An antibody Fv against a DUF503 domain

The surface this antibody covers runs across two helices, a strand and the neighbouring loops of a DUF503 domain-containing protein from Filifactor. One helix is rich in aspartate, the other presents basic side chains, and the strand offers a mostly hydrophobic stretch.

Target sequence, possibly one domain of the protein: MKIGILEITLLLYEVNSLKEKRIILKSLIQKLKNRYNISISEISYNDVWKNAKIGIAAVSNSKSHLDSTLDHILDFIDTDGRMEMIDVKREVIL

Starting Fv: VH: EVQLQQSGAELVKPGASVKLSCTASGFTFTGGSVHWVKQRPEQGLEWIGRINSKIDWTKYDPKFQGKATITADTSSNSAYLQLSSLTSEDTAVYYCSRNSRFTPFAYWGQGTLVTVSA VL: DIQMTQSPSSLSASLGGKVTITCKASQDIEGYYAWYQHKPGKGPRLLIHYDNKLYPGIPSRFSGSGSGRDYSFSISNLEPEDIATYYCLQYFDGITFGGGTKLEIK

Computed backbone of the complex, before any changes:
Amino acid sequence: MKIGILEITLLLYEVNSLKEKRIILKSLIQKLKNRYNISISEISYNDVWKNAKIGIAAVSNSKSHLDSTLDHILDFIDTDGRMEMIDVKREVIL
Amino acid sequence: EVQLQQSGAELVKPGASVKLSCTASGFTFTGGSVHWVKQRPEQGLEWIGRINSKIDWTKYDPKFQGKATITADTSSNSAYLQLSSLTSEDTAVYYCSRNSRFTPFAYWGQGTLVTVSA
Amino acid sequence: DIQMTQSPSSLSASLGGKVTITCKASQDIEGYYAWYQHKPGKGPRLLIHYDNKLYPGIPSRFSGSGSGRDYSFSISNLEPEDIATYYCLQYFDGITFGGGTKLEIK
């Protein structure tokens, strides 16, 4: 069993409240959950308006499939445009 | 005003390499990826890959793995596409493109023609 | 990967007329798509983006519609400057261009 892990730090543009932040993050998390077979949640910066950290985990018996899944997740976030990825911690546990 | 200026046309021989440049100016938003796109004569657009220098992430379409190398120099706001082991299939116009804050592929360079000829 | 099937591959129309181009995705892309105009010697020009929104500065005679897998792009009151190739693009999962539609005006 192989485990893919992403920890992504996001900068959210033009949010003015925790409520606005939560709307954007909930939308992102729901879209990723609908698209990929992953576990995902906000894991830091819960009380900071313009920053968020999300954690993602996926399992597979194929390292190449995990790497592809993680890349597709990064693709989606990178092109969504409502937020900027400012740091990514990526790991595959074999 | 956002502008992407690409390097000039290239005439190269099979088996050689070429390095194309794309320099950005006038940005109010500096995040996100720089993309490279290929268009062969009378054919459509093909995505080659992207680089996001802020998170040190480069991704290629599988068809361009080993053919293309994308790099960037943030100090000069430039991105580069290197093409290796050139063949006639590499004869094309190559575009760079960047996202705007809320829209992917919002800004495009003028294109660089690469001609591979013996 | 998500495929984008663009139709037709070419078309011809009269000045002042209207044309419609379609893109069908291989799965639901939730409006994460765009339309571009491409003229020889120039980079593509963004016309329509996420959820059929008109990009700022683009004339309202350009429009997009559709949802799910089925999307359409229309140009009304055709002008000579509209001679170009038009592409759709999906960015819901990965990045895929449609095959393009070459527009000619008589």

Every structure here is computed, and every verdict on binding comes from a prediction of interface quality, not a measurement. Antibody residues carry H: or L: for the heavy or light chain and are numbered sequentially along each; unprefixed residues belong to the target. Each candidate is built on and compared with the baseline, the best design so far.

The first candidate carries H:p.Lys54Arg and H:p.Lys59Arg, both in CDR-H2. H:Lys54 pairs with Glu84 and touches Ile86, while H:Lys59 pairs with Asp75 and touches Asp71. The modelled interface improves, and both mutations enter the baseline. The arginines keep those contacts, H:Arg59 adds a hydrogen bond to His72, and H:Phe102 gains a backbone hydrogen bond with Gly81. Broad guanidinium groups probably suit this acidic surface, though the contribution of each is unresolved.

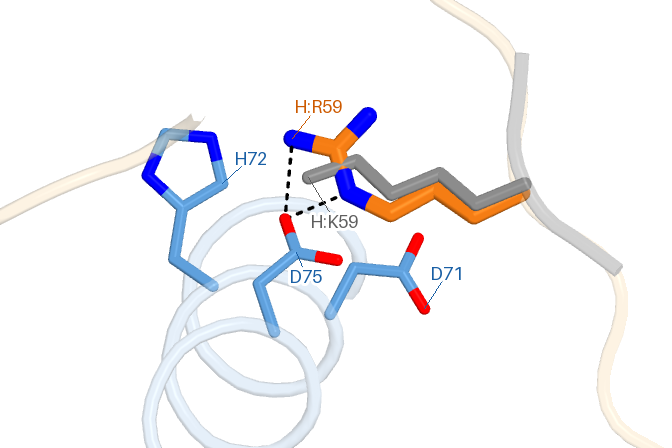
H:p.Lys59Arg beside Asp71, His72 and Asp75, with the old side chain gray, the new one orange and target residues blue. The close-ups each come from a single predicted structure, whose polar contacts are dashed; the description keeps to bonds found in a majority of the models.

The next combines H:p.Arg50Phe with L:p.Phe92Tyr. H:Arg50, in CDR-H2, forms salt bridges with Asp75 and Asp78 and a hydrogen bond to Thr79; L:Phe92, in CDR-L3, lies against Arg35 and bonds to it through the backbone. This is a far poorer predicted binder, with no reliable placement on the target. Removing a positive charge from between aspartates is the likelier cause.

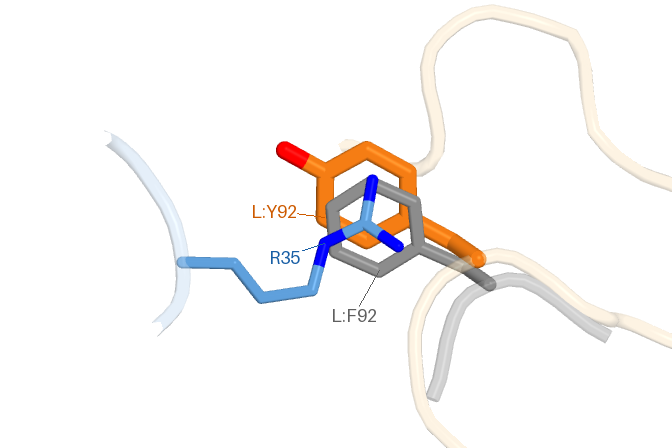
L:p.Phe92Tyr near Arg35, overlaid on the earlier pose.

H:p.Ile55Val and H:p.Phe102Gly shorten hydrophobic side chains. H:Ile55, in CDR-H2, covers the strand from Met85 to Val88, and H:Phe102, in CDR-H3, rests on Glu14 and Arg82. The modelled interface deteriorates. The Fv adopts a different pose, in which H:Val55 grazes Thr79 and Gly81 and the H:Gly102 backbone bonds to Met85. Losing the ring and loosening the loop may matter more than losing a methyl group.

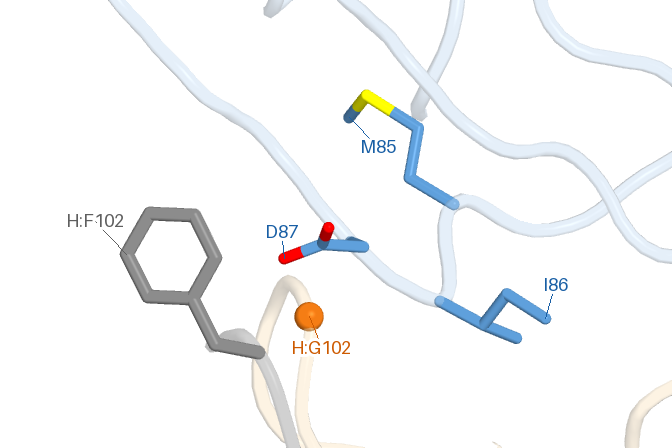
H:p.Phe102Gly near Met85, Ile86 and Asp87, with the old binder overlaid on the new pose.

In the light chain, L:p.Tyr32Leu replaces a CDR-L1 ring lying on Lys31 and Phe76, and L:p.Phe92Thr replaces the ring on Arg35. The pair is predicted to destabilize the complex. Neither new residue keeps a lasting contact, the pose shifts, and H:Trp57 loses its hydrogen bond to Asp71. The smaller side chains probably cannot fill the space the rings occupied.

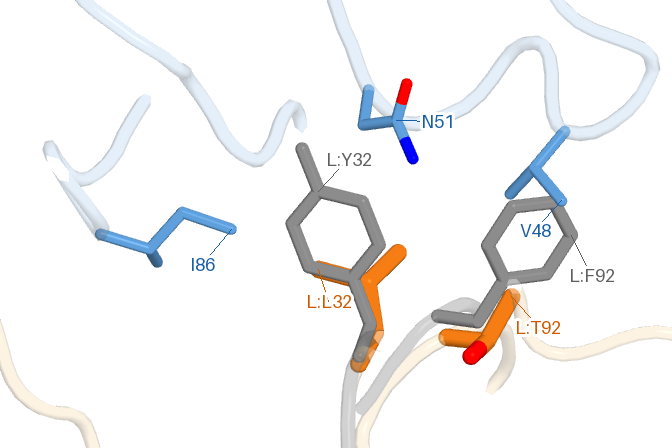
L:p.Tyr32Leu and L:p.Phe92Thr with Val48, Asn51 and Ile86, the old binder overlaid on the new pose.

H:p.Gly32Leu and L:p.Gly94Asp add side chains where there were none. H:Gly32, in CDR-H1, only skims Asp78 and Glu84, as L:Gly94, in CDR-L3, does Asp75. The modelled interface deteriorates severely, leaving no dependable pose. Leucine may crowd the first site, and aspartate may repel Asp75 at the second.

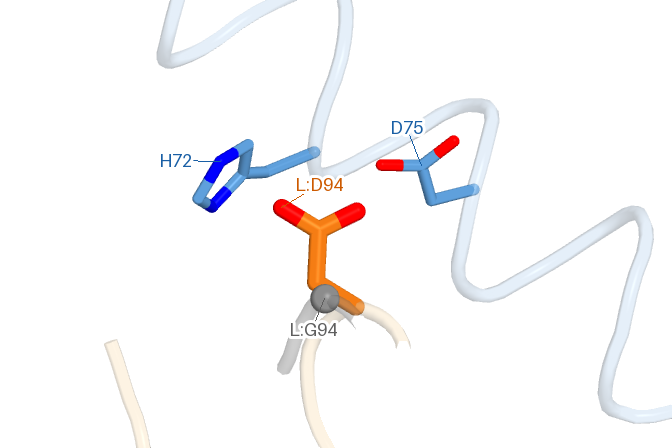
L:p.Gly94Asp near His72 and Asp75, overlaid on the earlier pose.

Within CDR-H1, H:p.Phe29Leu alters a contact with Tyr13, and H:p.Ser33Arg replaces a hydroxyl bonded to Asp78. The result is a much poorer predicted binder that cannot be placed with confidence. Arginine complements Asp78 in charge but may be too long for a space that fits serine; the lost ring could also contribute.

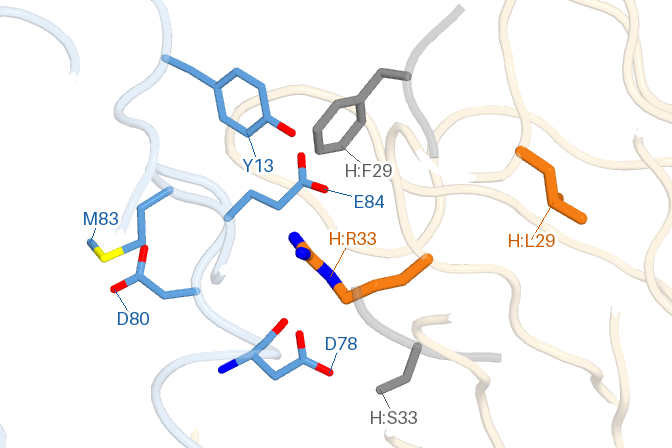
H:p.Ser33Arg and H:p.Phe29Leu with Tyr13, Asp78 and Glu84.

L:p.Phe92Leu and L:p.Asp93Ser change neighbours in CDR-L3, the first resting on Arg35 and the second hydrogen-bonded to Tyr36 and His72. The modelled interface is about as good as before, and the baseline stays. In a shifted pose, L:Leu92 touches Arg35 and Phe76, while L:Ser93 has no persistent partner. Leucine seems an adequate substitute for the ring, and the aspartate's bonds appear dispensable.

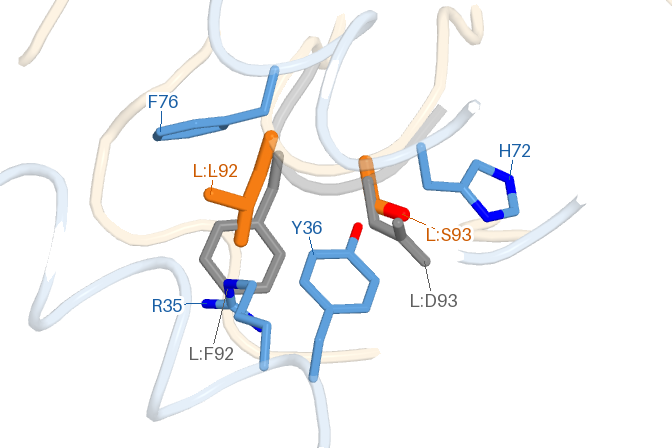
L:p.Phe92Leu and L:p.Asp93Ser with Arg35, Tyr36, His72 and Phe76.

H:p.Arg59Lys restores the original residue opposite Asp71, His72 and Asp75, while H:p.Phe102Gly again removes the ring on Glu14 and Arg82. Together they are predicted to destabilize the complex greatly, and no convincing pose emerges. Both candidates with H:Gly102 fare badly, which suggests that the ring matters; the reversion may deepen the loss.

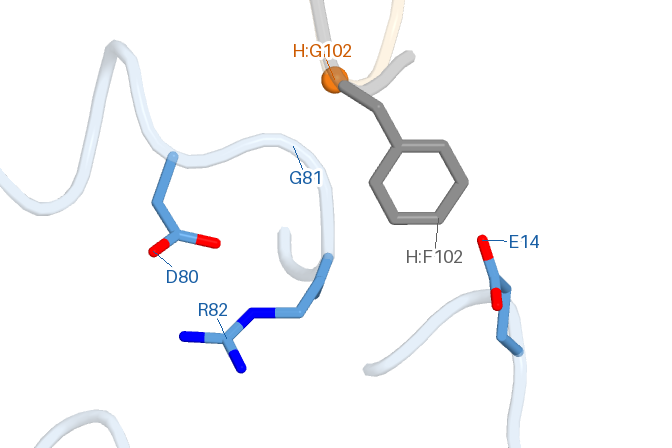
H:p.Phe102Gly with Glu14, Asp80, Gly81 and Arg82.

Another candidate joins H:p.Ile55Val, on the Met85 to Val88 strand, with L:p.Phe92Tyr, against Arg35. Predicted binding is essentially unchanged, so neither is kept. Both new residues retain the old contacts, although some elsewhere lapse, including the bond from H:Phe102 to Gly81. This tolerance points to H:p.Arg50Phe and H:p.Phe102Gly as the harmful partners in the earlier pairings.

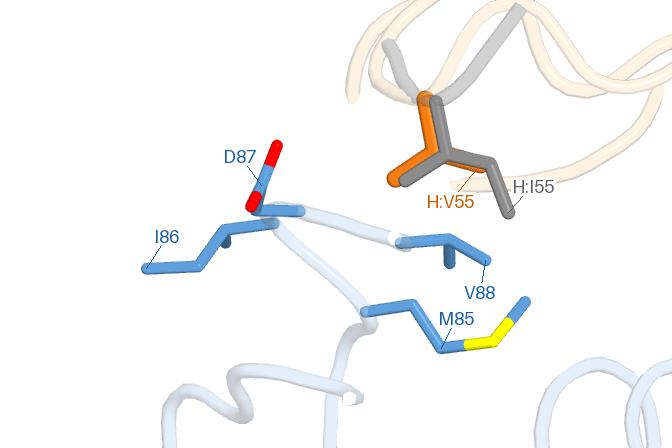
H:p.Ile55Val against the strand from Met85 to Val88.

H:p.Arg101Phe replaces a CDR-H3 residue that touches Tyr13 and forms a salt bridge with Glu14; L:p.Gly94Asn replaces the glycine skimming Asp75. This candidate is a better predicted binder and becomes the baseline. H:Phe101 lies against Glu14 and Arg82, and H:Phe102 gains contact with Asp80, while L:Asn94 has no regular partner. A neutral ring may sit more easily beside Arg82 than another positive charge does, but neither mutation is tested alone.

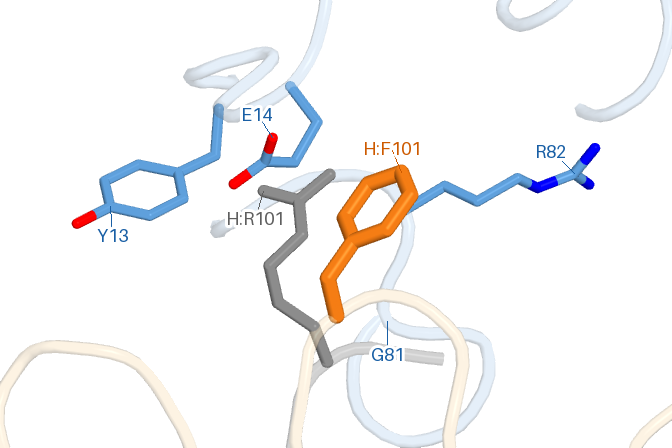
H:p.Arg101Phe with Tyr13, Glu14, Gly81 and Arg82.

H:p.Arg50Lys changes the residue engaging Asp75, Asp78 and Thr79, and H:p.Ile55Val accompanies it on the strand. The modelled interface holds roughly level, and the baseline stands. H:Lys50 bridges Asp75 and Asp78 without the bond to Thr79, and valine keeps the strand contacts. Positive charge seems to be the main requirement at H:50.

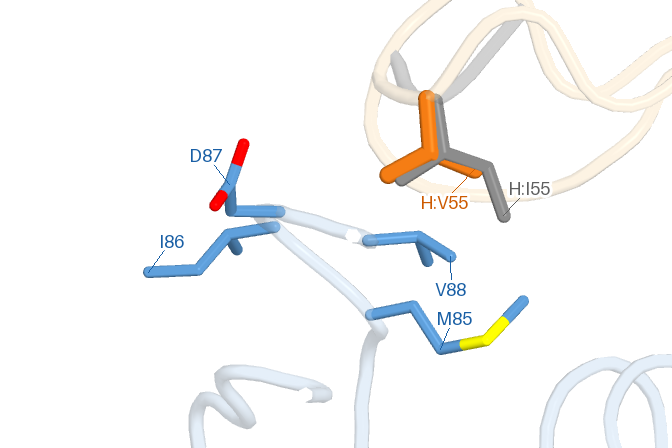
H:p.Ile55Val with Met85, Ile86, Asp87 and Val88.

The same strand mutation, H:p.Ile55Val, is next paired with L:p.Asp93Glu, at an aspartate that now only brushes His72. The outcome is a poorer predicted binder. L:Glu93 contacts and hydrogen-bonds to His72, but H:Phe102 and L:Tyr32 lose their hold on Asp80. Since valine is tolerated elsewhere, the longer acid is the likelier cause, perhaps gaining its bond at the expense of the fit nearby.

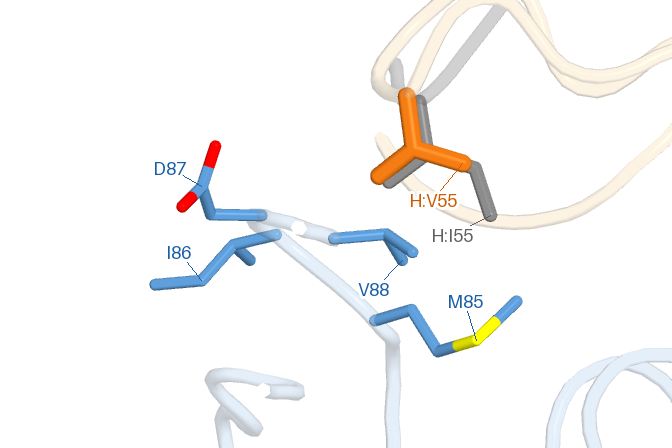
H:p.Ile55Val beside target residues Met85 to Val88.

H:p.Ser33Asp replaces the hydroxyl bonded to Asp78, again with H:p.Ile55Val over the strand. The modelled interface deteriorates sharply, and no trustworthy pose remains. A carboxylate facing Asp78 probably repels it. Taken with the arginine candidate, this suggests that H:33 needs a small, neutral hydrogen-bond donor.

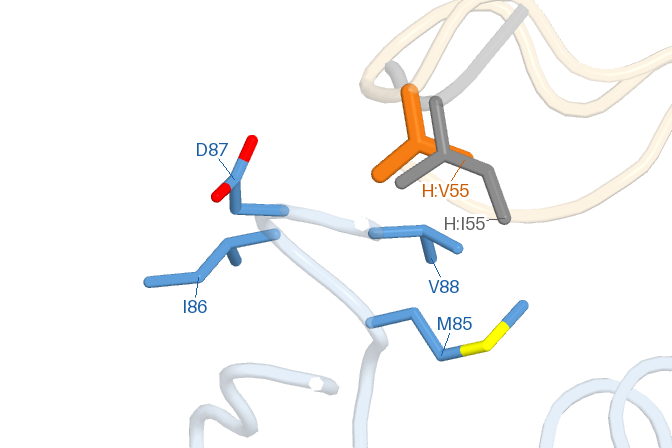
H:p.Ile55Val and the strand residues Met85, Ile86, Asp87 and Val88.

H:p.Arg59Glu reverses a charge paired with Asp71 and Asp75. L:p.Tyr32Phe removes the hydroxyl from a residue that rests on Lys31 and Phe76 and now bonds to Asp80. The combination is predicted to destabilize the complex severely, leaving its arrangement uncertain. Repulsion from the aspartates is the readiest explanation, and it obscures any cost of the missing hydroxyl.

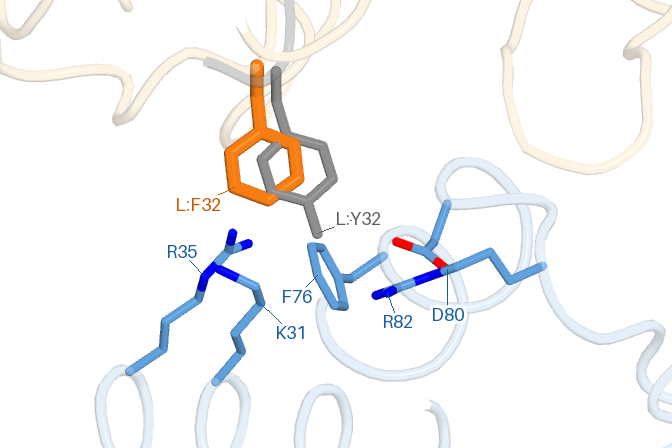
L:p.Tyr32Phe with Lys31, Phe76 and Asp80, overlaid on the earlier pose.

In CDR-L3, L:p.Asp93Leu and L:p.Ile95Glu alter residues in marginal contact with His72 and Thr79, respectively. The modelled interface deteriorates. L:Leu93 reaches Asp75 and Phe76, and L:Glu95 stays at the fringe of Thr79. Some contacts form elsewhere, but H:Arg50 and the L:Tyr91 side chain lose theirs with Thr79. An added carboxylate near the acidic helix may be unfavorable, though leucine could share the blame.

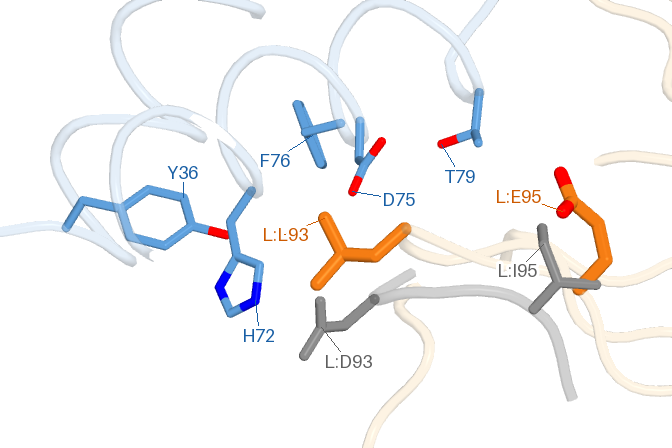
L:p.Asp93Leu and L:p.Ile95Glu with His72, Asp75, Phe76 and Thr79.

H:p.Arg50His replaces the arginine at Asp75, Asp78 and Thr79, and L:p.Tyr32Val replaces the tyrosine at Lys31, Phe76 and Asp80. A far poorer predicted binder results, without a credible pose. Histidine is short and mostly uncharged, so it probably cannot do what arginine or lysine does here, and valine gives up both ring and hydroxyl.

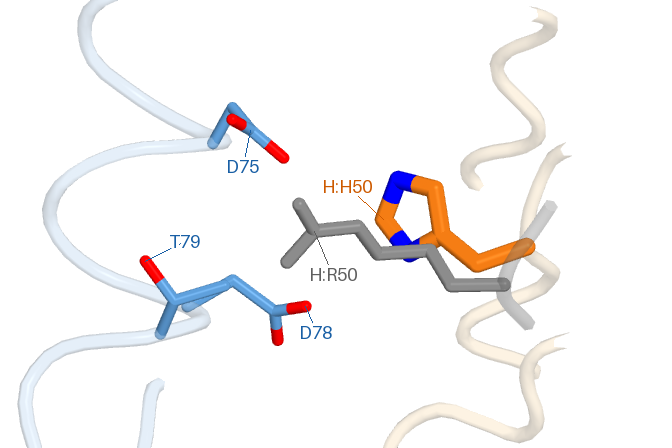
H:p.Arg50His with Asp75, Asp78 and Thr79.

H:p.Arg59Phe puts a ring in place of the arginine paired with Asp71 and Asp75, while L:p.Asp93Lys reverses the charge at the edge of His72. These mutations are predicted to destabilize the complex strongly. H:Phe59 touches Asp71, His72 and Asp75 without salt bridges, and L:Lys93 lies against the like-charged Arg35. The pose shifts and CDR-H3 loses contacts. Poor charge matching at either site could be responsible.

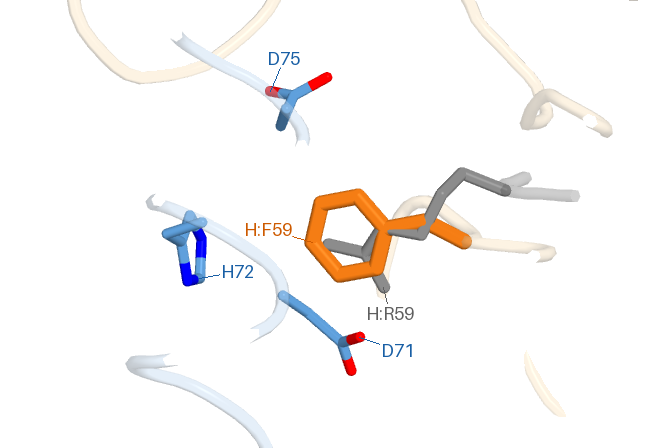
H:p.Arg59Phe with Asp71, His72 and Asp75.

H:p.Val34Ile, in CDR-H1, and H:p.Ser100Ala, in CDR-H3, change residues with no consistent target contact. The modelled interface improves, and both join the baseline. H:Ile34 still makes no steady contact and H:Ala100 just grazes Gly81, but H:Asn99 gains a hydrogen bond to the Thr79 backbone. Direct contacts at the mutated sites do not explain the gain; the loops may be better positioned.

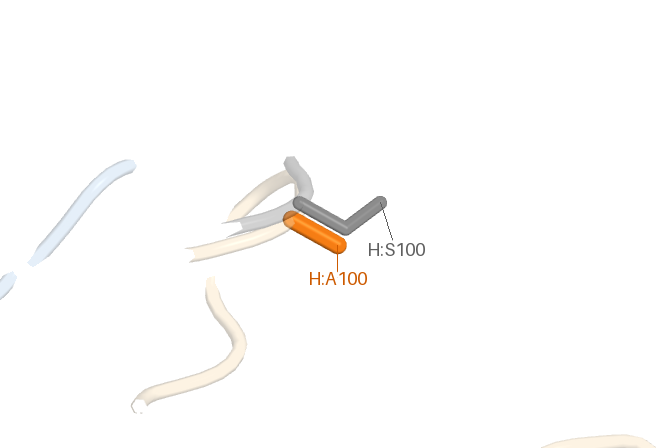
H:p.Ser100Ala, with no target residue close enough to be drawn.

This candidate is the best overall, a far better predicted binder than the starting Fv, with a confidently modelled interface. It carries H:p.Val34Ile, H:p.Lys54Arg, H:p.Lys59Arg, H:p.Ser100Ala, H:p.Arg101Phe and L:p.Gly94Asn.

Final Fv: VH: EVQLQQSGAELVKPGASVKLSCTASGFTFTGGSIHWVKQRPEQGLEWIGRINSRIDWTRYDPKFQGKATITADTSSNSAYLQLSSLTSEDTAVYYCSRNAFFTPFAYWGQGTLVTVSA VL: DIQMTQSPSSLSASLGGKVTITCKASQDIEGYYAWYQHKPGKGPRLLIHYDNKLYPGIPSRFSGSGSGRDYSFSISNLEPEDIATYYCLQYFDNITFGGGTKLEIK

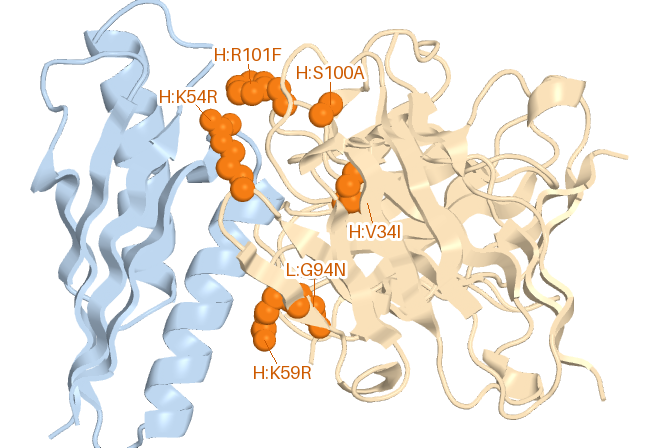
The whole final complex, with the target pale blue, the binder pale orange and side chains that differ from the start as orange spheres.

Against this target, the predictions favor positive charge facing the acidic helix: arginine or lysine at H:50 for Asp75 and Asp78, and arginine at H:59 for Asp71 and Asp75. In the best model, H:Arg54 pairs with Glu84, H:Trp57 covers Asp71 and Leu74, and H:Ser33 and H:Asn52 donate hydrogen bonds to Asp78.

Around this polar centre, they favor isoleucine or valine at H:55 on the strand, phenylalanines at H:101 and H:102 beside Arg82, tyrosine at L:32 over Lys31 and Phe76, and an aromatic residue or leucine at L:92 against Arg35. They disfavor new carboxylates near the target's aspartates, loss of charge at H:50 or H:59, bulk at H:32 or H:33, and small replacements for H:Phe102 or L:Tyr32. Because every candidate pairs mutations, each single-position preference remains an inference.